Researcher: The target is an ABM domain-containing protein from Alphaproteobacteria.

Target sequence: MIFEQATIQVAPEKAEAFEAAIASTAPLFRKAHGCTSLALERIVETPGRYVLRIGWNTVEDHTETFTKSADFAEFVATAGPFMTGTPSVIHVVSTTLF

Starting antibody Fv, with heavy (HC) and light (LC) chains each numbered sequentially: VH: QVQLVQSGAEVKKPGSSVKVSCKASGGSFSKSPFSWVRQAPGQGLEWMGWIFPKAGKTNYAQKFQGRVIITADESSNTAYMELNSLKSEDTAVYYCAKREYDFDYEGGKYIVRFKEIWGQGTMVTVSS VL: DIVLTQTPLSLPVSLGDQASISCRSSQSLVDSDGDSNLHWYLQKPGQSPKLLIYKVSNRASGVPDRFSGSGSGTDFTLKISRVEAEDLGVYFCSQPGLFFLWTFGAGTKLELK

This is the structural model for those sequences.
Amino acid sequence: MIFEQATIQVAPEKAEAFEAAIASTAPLFRKAHGCTSLALERIVETPGRYVLRIGWNTVEDHTETFTKSADFAEFVATAGPFMTGTPSVIHVVSTTLF
Amino acid sequence: QVQLVQSGAEVKKPGSSVKVSCKASGGSFSKSPFSWVRQAPGQGLEWMGWIFPKAGKTNYAQKFQGRVIITADESSNTAYMELNSLKSEDTAVYYCAKREYDFDYEGGKYIVRFKEIWGQGTMVTVSS
Amino acid sequence: DIVLTQTPLSLPVSLGDQASISCRSSQSLVDSDGDSNLHWYLQKPGQSPKLLIYKVSNRASGVPDRFSGSGSGTDFTLKISRVEAEDLGVYFCSQPGLFFLWTFGAGTKLELK
């Protein structure tokens, strides 16, 4: 199982609005080819910092297909105004231990 | 290749409205938002707002909230900016602009590249 | 809300001079990757603005190497090593808001003495 982890910083006072904006983008990911899950994780230690965790069948479903799509542009238009900088992105393979 | 062509100059009276058009050609109309920026004579650039045509989502600069309406028509590949309750200080050249983004992931970094396209500008003069 | 302050507002030069333009941001422009999101535009008389430099130091396509950008955080500089007639106009720094919100400095007019 491959997960994209996008670390996002927003102004802490805009956190509630940002969370609502991200939730509104869920349909874009639900219909995205190869997308298997979507979760928003709030980083407890750093107010206004989040990990957007997105399951993908392959890395290329994210980097070649989704990132080049009009739906990605809509996601960016919706969420981007809250971000103080470019998200930091990695891909991980998850092994569930319990 | 992508071009933005705006409607022609307009002369308006105070209190009236103006609607400027911006037609896109040679690219994807819905793939990126249209921004509107104005410039009063001898002054700097002032961002007014944007529209994302596919969803109809808009975001307006606080200064223009309540006076500006930005719309899009996908069938004609055209974005519009309407400014109401015109005053003499609204005399300016109004530009539409578009950023075409190319997003990549390289070497553990998210790379954002873009091309930027501006319309030719539309002079709006507000005078009695 | 971010404020960009440009100095000088007017810069008289002779052709062949070096030119230096400053932009200061009210807040750090450093993103989560450590890059600063500060762009430079040139607007020639009667034309729309054109992107010159993006993310501090990257020249846009077709921009000559006599243009260079530097700085980080809150303080940024655009330099022109040898001013040519085609370089005359107004230079704006801009913080684009990551994707679609544009904040512009007041501009620096580069003009002949």

Modeller: All structures and outcomes here are computed predictions, and real binding may differ.

Researcher: What do HC Val112→Ile and LC Phe99→Met do?

Modeller: Together they are predicted to be neutral, so the parent sequence stays. HC position 112 only grazes target Thr86 with either side chain. LC Phe99, in CDR-L3, lies against target Val76 and Gly80, while methionine keeps only Val76. A flexible hydrophobic chain seems an adequate substitute for the ring.

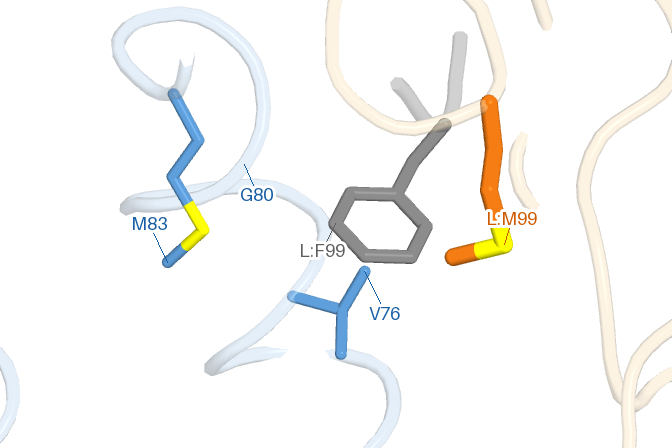
LC Phe99→Met near target Val76, Gly80 and Met83, with the old side chain gray, the new one orange and target residues blue. Each close-up shows one of several predicted models, with close polar atoms joined by dashes; the discussion ignores those that don't recur across predictions.

Researcher: How about HC Phe103→Arg with LC Asp31→Gly and Phe99→Tyr?

Modeller: The calculation strongly disfavors this variant and cannot place it reliably. In the parent sequence, HC Phe103 of CDR-H3 nestles against target Thr67, Phe72 and Val76, a largely nonpolar patch that probably suits arginine poorly. LC Asp31 has little contact to lose, and Tyr99 adds a hydroxyl to a packing ring.

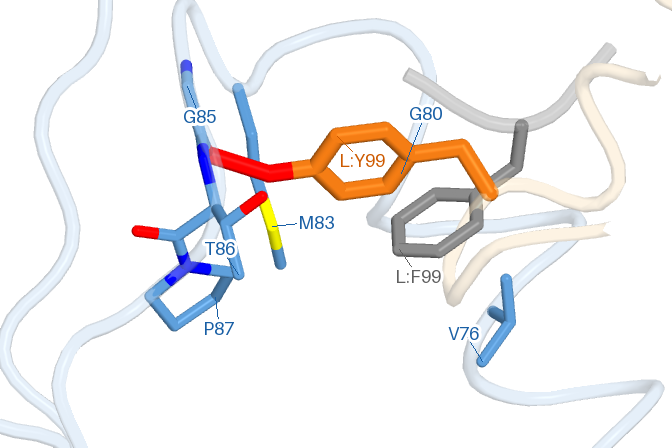
LC Phe99→Tyr, with target Val76, Gly80, Met83 and Thr86.

Researcher: And LC Leu98→Phe with Phe99→Asn?

Modeller: That is a poorer predicted binder, with an uncertain pose. These neighbors originally cover target Thr86, Val76 and Gly80. Small, polar asparagine may fail to replace that packing, or the larger residue at LC 98 may crowd it.

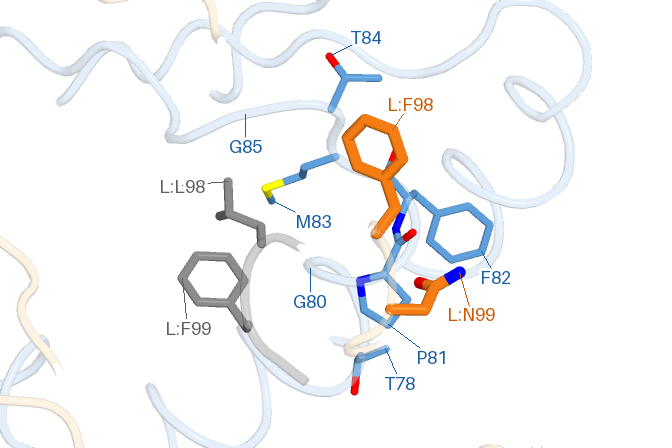
LC Leu98→Phe and Phe99→Asn overlaid on the parent pose, near target Gly80, Pro81 and Met83.

Researcher: What happens with LC Asp33→Tyr and Phe100→Leu?

Modeller: The pair is predicted to be deleterious, and no dependable pose emerges. LC Asp33, in CDR-L1, just brushes target Thr86 and Ser88, and LC Phe100 has no consistent contact, so the contacts leave this unexplained.

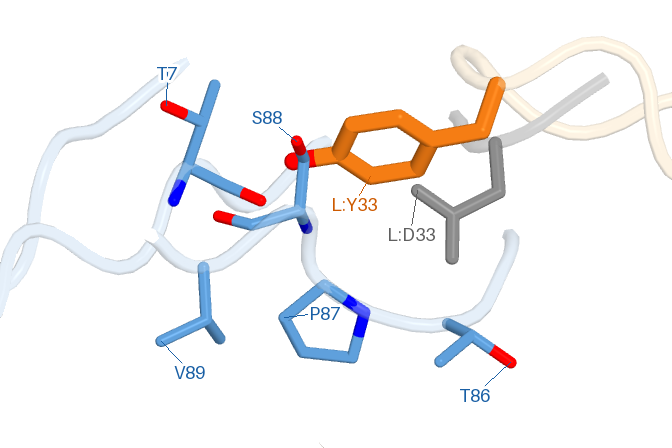
LC Asp33→Tyr overlaid on the parent pose, near target Thr86, Pro87 and Ser88.

Researcher: What about HC Lys54→Trp with LC Ser32→Gly and Phe99→Tyr?

Modeller: This variant is predicted to bind far more weakly, and its placement is unresolved. HC Lys54, in CDR-H2, forms a salt bridge with target Asp71, and LC Ser32 hydrogen-bonds to the target backbone at Thr86 and Ser88. Tryptophan has no charge and glycine no hydroxyl, so either loss could matter, as could LC Tyr99.

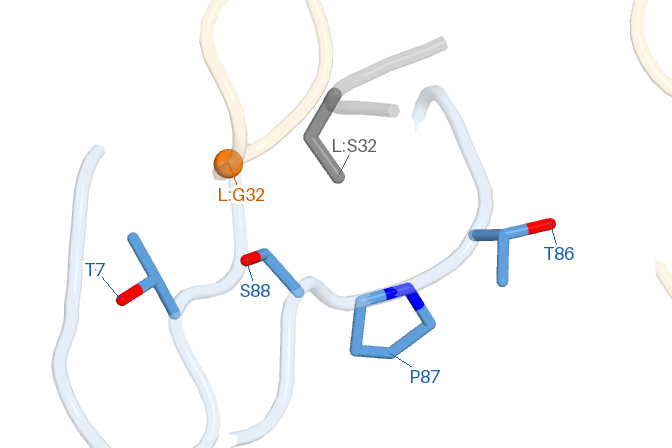
LC Ser32→Gly, with target Thr86, Pro87 and Ser88.

Researcher: How do HC Lys31→Thr, HC Ala55→Ser and LC Phe100→Gln fare?

Modeller: They are disfavored by the calculation, which settles on no clear pose. HC Lys31 and Ala55 originally rest on helical target residues Ala70 and Glu74. LC Phe100 has no stable target contact but might support its own loop. The cause remains open.

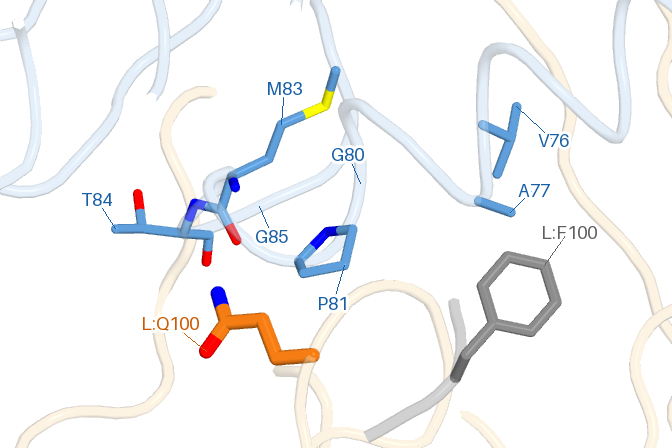
LC Phe100→Gln overlaid on the parent pose, near target Ala77, Gly80 and Pro81.

Researcher: And HC Phe52→Ser and Tyr110→Lys with LC Asp33→His?

Modeller: The set is predicted to be severely damaging, with no trustworthy pose. HC Phe52 covers the target helix at Ala73, Glu74 and Ala77, while HC Tyr110 meets target Phe72, Thr86 and Val89. Replacing both rings with polar groups probably sacrifices much of this packing.

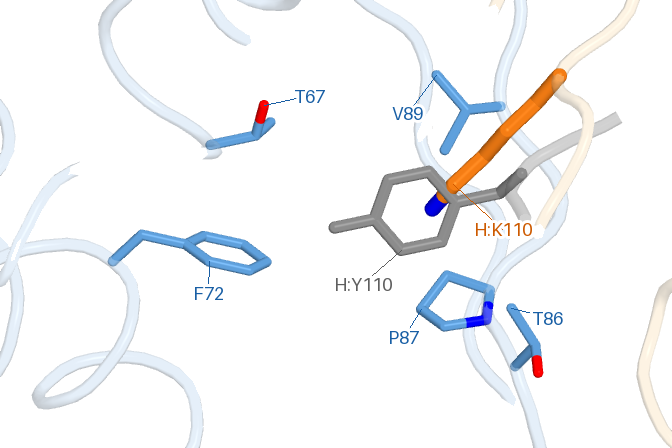
HC Tyr110→Lys, with target Phe72, Thr86 and Val89.

Researcher: What of HC Phe52→Asn with LC Leu101→Pro?

Modeller: It is a much poorer predicted binder, again without a reliable pose. The target's small alanines leave a shallow surface that likely suits a ring better than an amide. LC Leu101 makes no lasting target contact, but proline could distort CDR-L3.

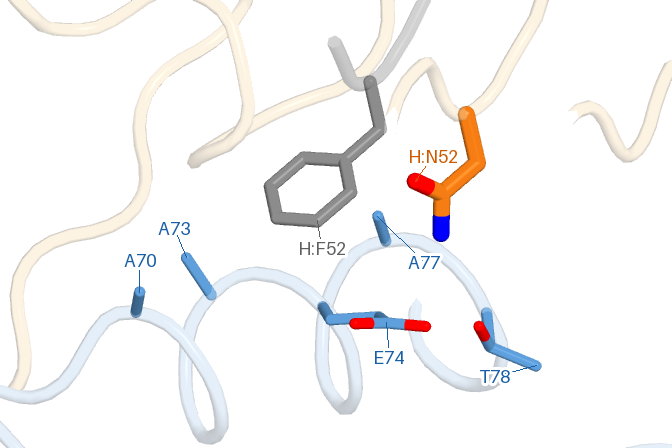
HC Phe52→Asn, with target Ala73, Glu74 and Ala77.

Researcher: What comes of HC Tyr110→Trp and LC Asp33→Asn?

Modeller: This variant is predicted to bind more tightly and becomes the parent sequence. HC Trp110 keeps target Val89 and trades Phe72 and Thr86 for His62 and Thr63. Where aspartate hardly touched, LC Asn33 hydrogen-bonds to target Ser88 and the backbone of Thr86 and Pro87. An amide can donate hydrogen bonds, unlike a carboxylate, which may explain part of the gain.

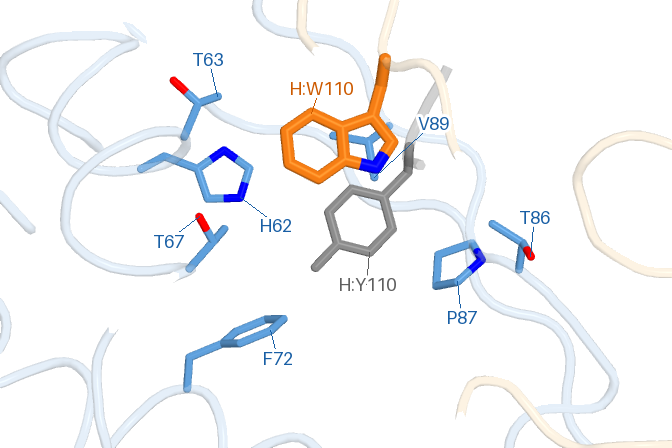
HC Tyr110→Trp, with target His62, Thr63, Phe72 and Val89.

Researcher: How about HC Lys54→Arg and Asp104→Glu with LC Pro96→Gly?

Modeller: The calculation favors them, and all are carried forward. In the parent sequence, HC Lys54 now hydrogen-bonds to the backbone of target Lys68 and packs on Ser69, Ala70 and Ala73. Arginine instead forms salt bridges with target Asp71 and Glu74 and bonds to the Ala70 backbone. Its broad charged tip plausibly suits this acidic patch, despite target Lys31 nearby. The other swaps make no steady contact but could act indirectly.

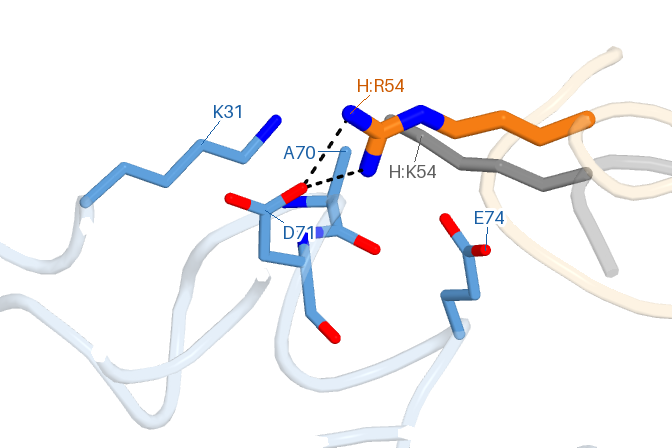
HC Lys54→Arg, with the old binder overlaid on the new pose, near target Lys31, Ala70, Asp71 and Glu74.

Researcher: And HC Phe34→Ile with Trp110→Tyr?

Modeller: They are predicted to be deleterious, so the parent sequence stands. HC Trp110 here spans target His62, Thr63, Thr67, Thr86 and Val89, whereas tyrosine offers only Val89 packing and a hydrogen bond to His62. HC Phe52 also loses target Ala73 and Glu74. HC position 34 has no regular target contact, so any effect there is probably structural.

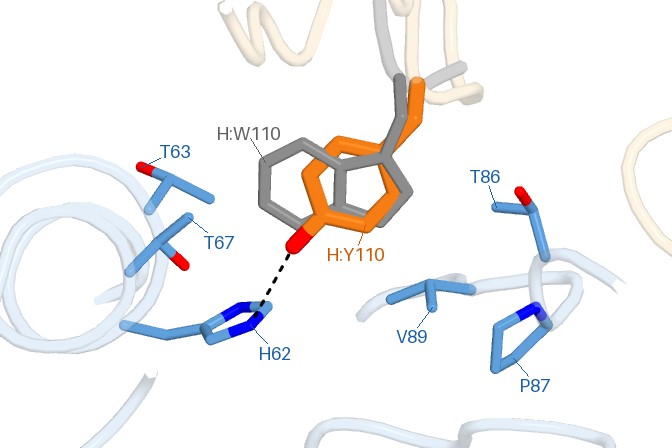
HC Trp110→Tyr, with target His62, Thr63, Thr67 and Val89.

Researcher: What do HC Phe52→Leu, Arg54→Lys and Trp110→Tyr do together?

Modeller: Binding is predicted to be much weaker. HC Leu52 keeps target Ala77 and reaches Pro81, but leaves Ala73 and Glu74. HC Lys54 pairs with target Glu74 but not Asp71, and HC Tyr110 retains only Val89. HC Phe103 and Tyr105 also lose hydrogen bonds to the target, suggesting a broadly loosened interface.

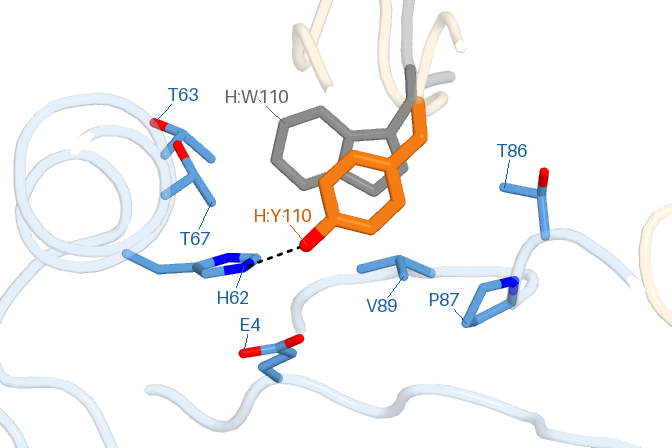
HC Trp110→Tyr, with target His62, Thr86 and Val89.

Researcher: What about HC Pro33→Tyr and Glu106→Arg?

Modeller: These are predicted to be advantageous and join the parent sequence. Neither old residue holds the target, nor does HC Arg106, and HC Tyr33 in CDR-H1 merely skims target Ala77. The pose shifts, letting HC Lys31 bond to the target Lys68 backbone and HC Phe103 pack on Val76, while HC Trp50 leaves Ala77. The benefit may come from this reseating.

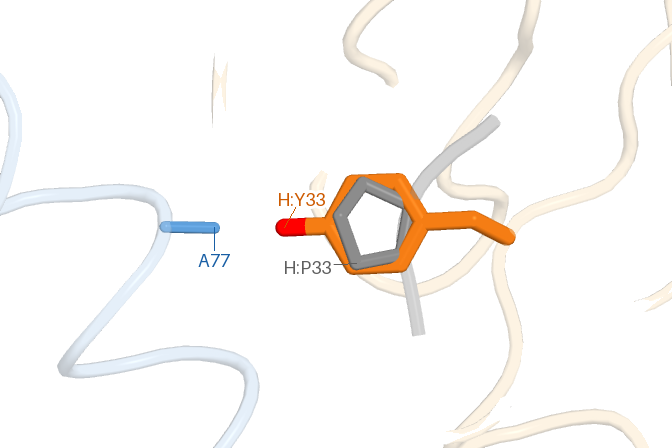
HC Pro33→Tyr, with target Ala77.

Researcher: How do HC Ser30→Tyr and Asp102→Glu fare?

Modeller: The variant is a poorer predicted binder and is set aside. HC Tyr30 packs on target Ala70, which serine only grazed, but HC Glu102 loses the aspartate's salt bridge to target Lys68. The pose moves, and HC Phe103 loses its backbone hydrogen bond to that lysine. The charge is unchanged, so side-chain length may matter here.

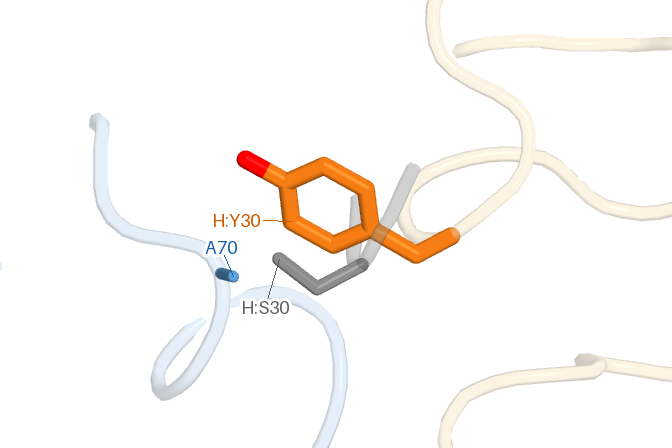
HC Ser30→Tyr, with target Ala70.

Researcher: And HC Lys31→Thr, Gly107→Pro and Trp110→Tyr?

Modeller: This combination is favored by the calculation and becomes the parent sequence. The pose shifts, and HC Thr31 packs on target Ala70 and Ala73, giving up lysine's bond to the Lys68 backbone. HC Tyr110 loses target Pro87 but keeps Thr67, Phe72, Thr86 and Val89, and hydrogen-bonds to His62. HC Pro107 has no steady contact but may stiffen CDR-H3. Both HC Thr31 and Tyr110 also appear in disfavored variants, so their value probably depends on context.

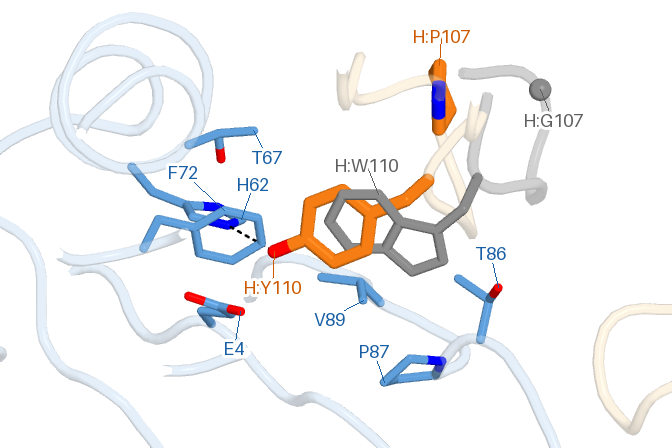
HC Trp110→Tyr and Gly107→Pro, with target His62, Thr67, Phe72, Thr86 and Val89.

Researcher: Which design is best overall?

Modeller: That one, a far better predicted binder than the start, with a confidently modelled interface. It carries HC Thr31, Tyr33, Arg54, Glu104, Arg106 and Pro107, plus LC Asn33 and Gly96.

Its sequence is: VH: QVQLVQSGAEVKKPGSSVKVSCKASGGSFSTSYFSWVRQAPGQGLEWMGWIFPRAGKTNYAQKFQGRVIITADESSNTAYMELNSLKSEDTAVYYCAKREYDFEYRPGKYIVRFKEIWGQGTMVTVSS VL: DIVLTQTPLSLPVSLGDQASISCRSSQSLVDSNGDSNLHWYLQKPGQSPKLLIYKVSNRASGVPDRFSGSGSGTDFTLKISRVEAEDLGVYFCSQGGLFFLWTFGAGTKLELK

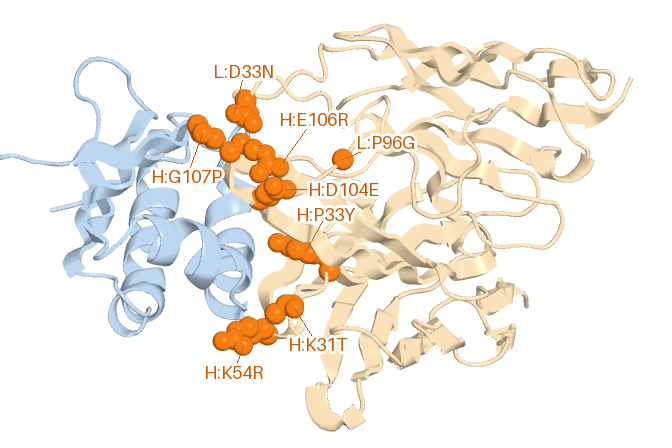
The final complex, with the target pale blue, the binder pale orange and side chains differing from the start as orange spheres.

Researcher: What does this target want from a binder?

Modeller: No swap appears alone, so each position's role is an inference. The predictions favor aromatic packing: HC Phe52 on target Ala73, Glu74 and Ala77, HC Phe103 on Phe72 and Val76, HC Tyr105 on Thr63, Val89 and His91, and tyrosine or tryptophan at HC 110 beside Val89, depending on the surrounding loops.

They also favor matched charges, with HC Arg54 facing target Asp71 and Glu74 and the short HC Asp102 facing Lys68. Near the target loop around Thr86, they favor a small neutral amide at LC 33 and a hydrophobic side chain, phenylalanine or possibly methionine, at LC 99.

The calculations disfavor variants that remove the ring at HC 52, put a positive charge at HC 103 or 110, lengthen HC Asp102, or add polar groups at LC 99.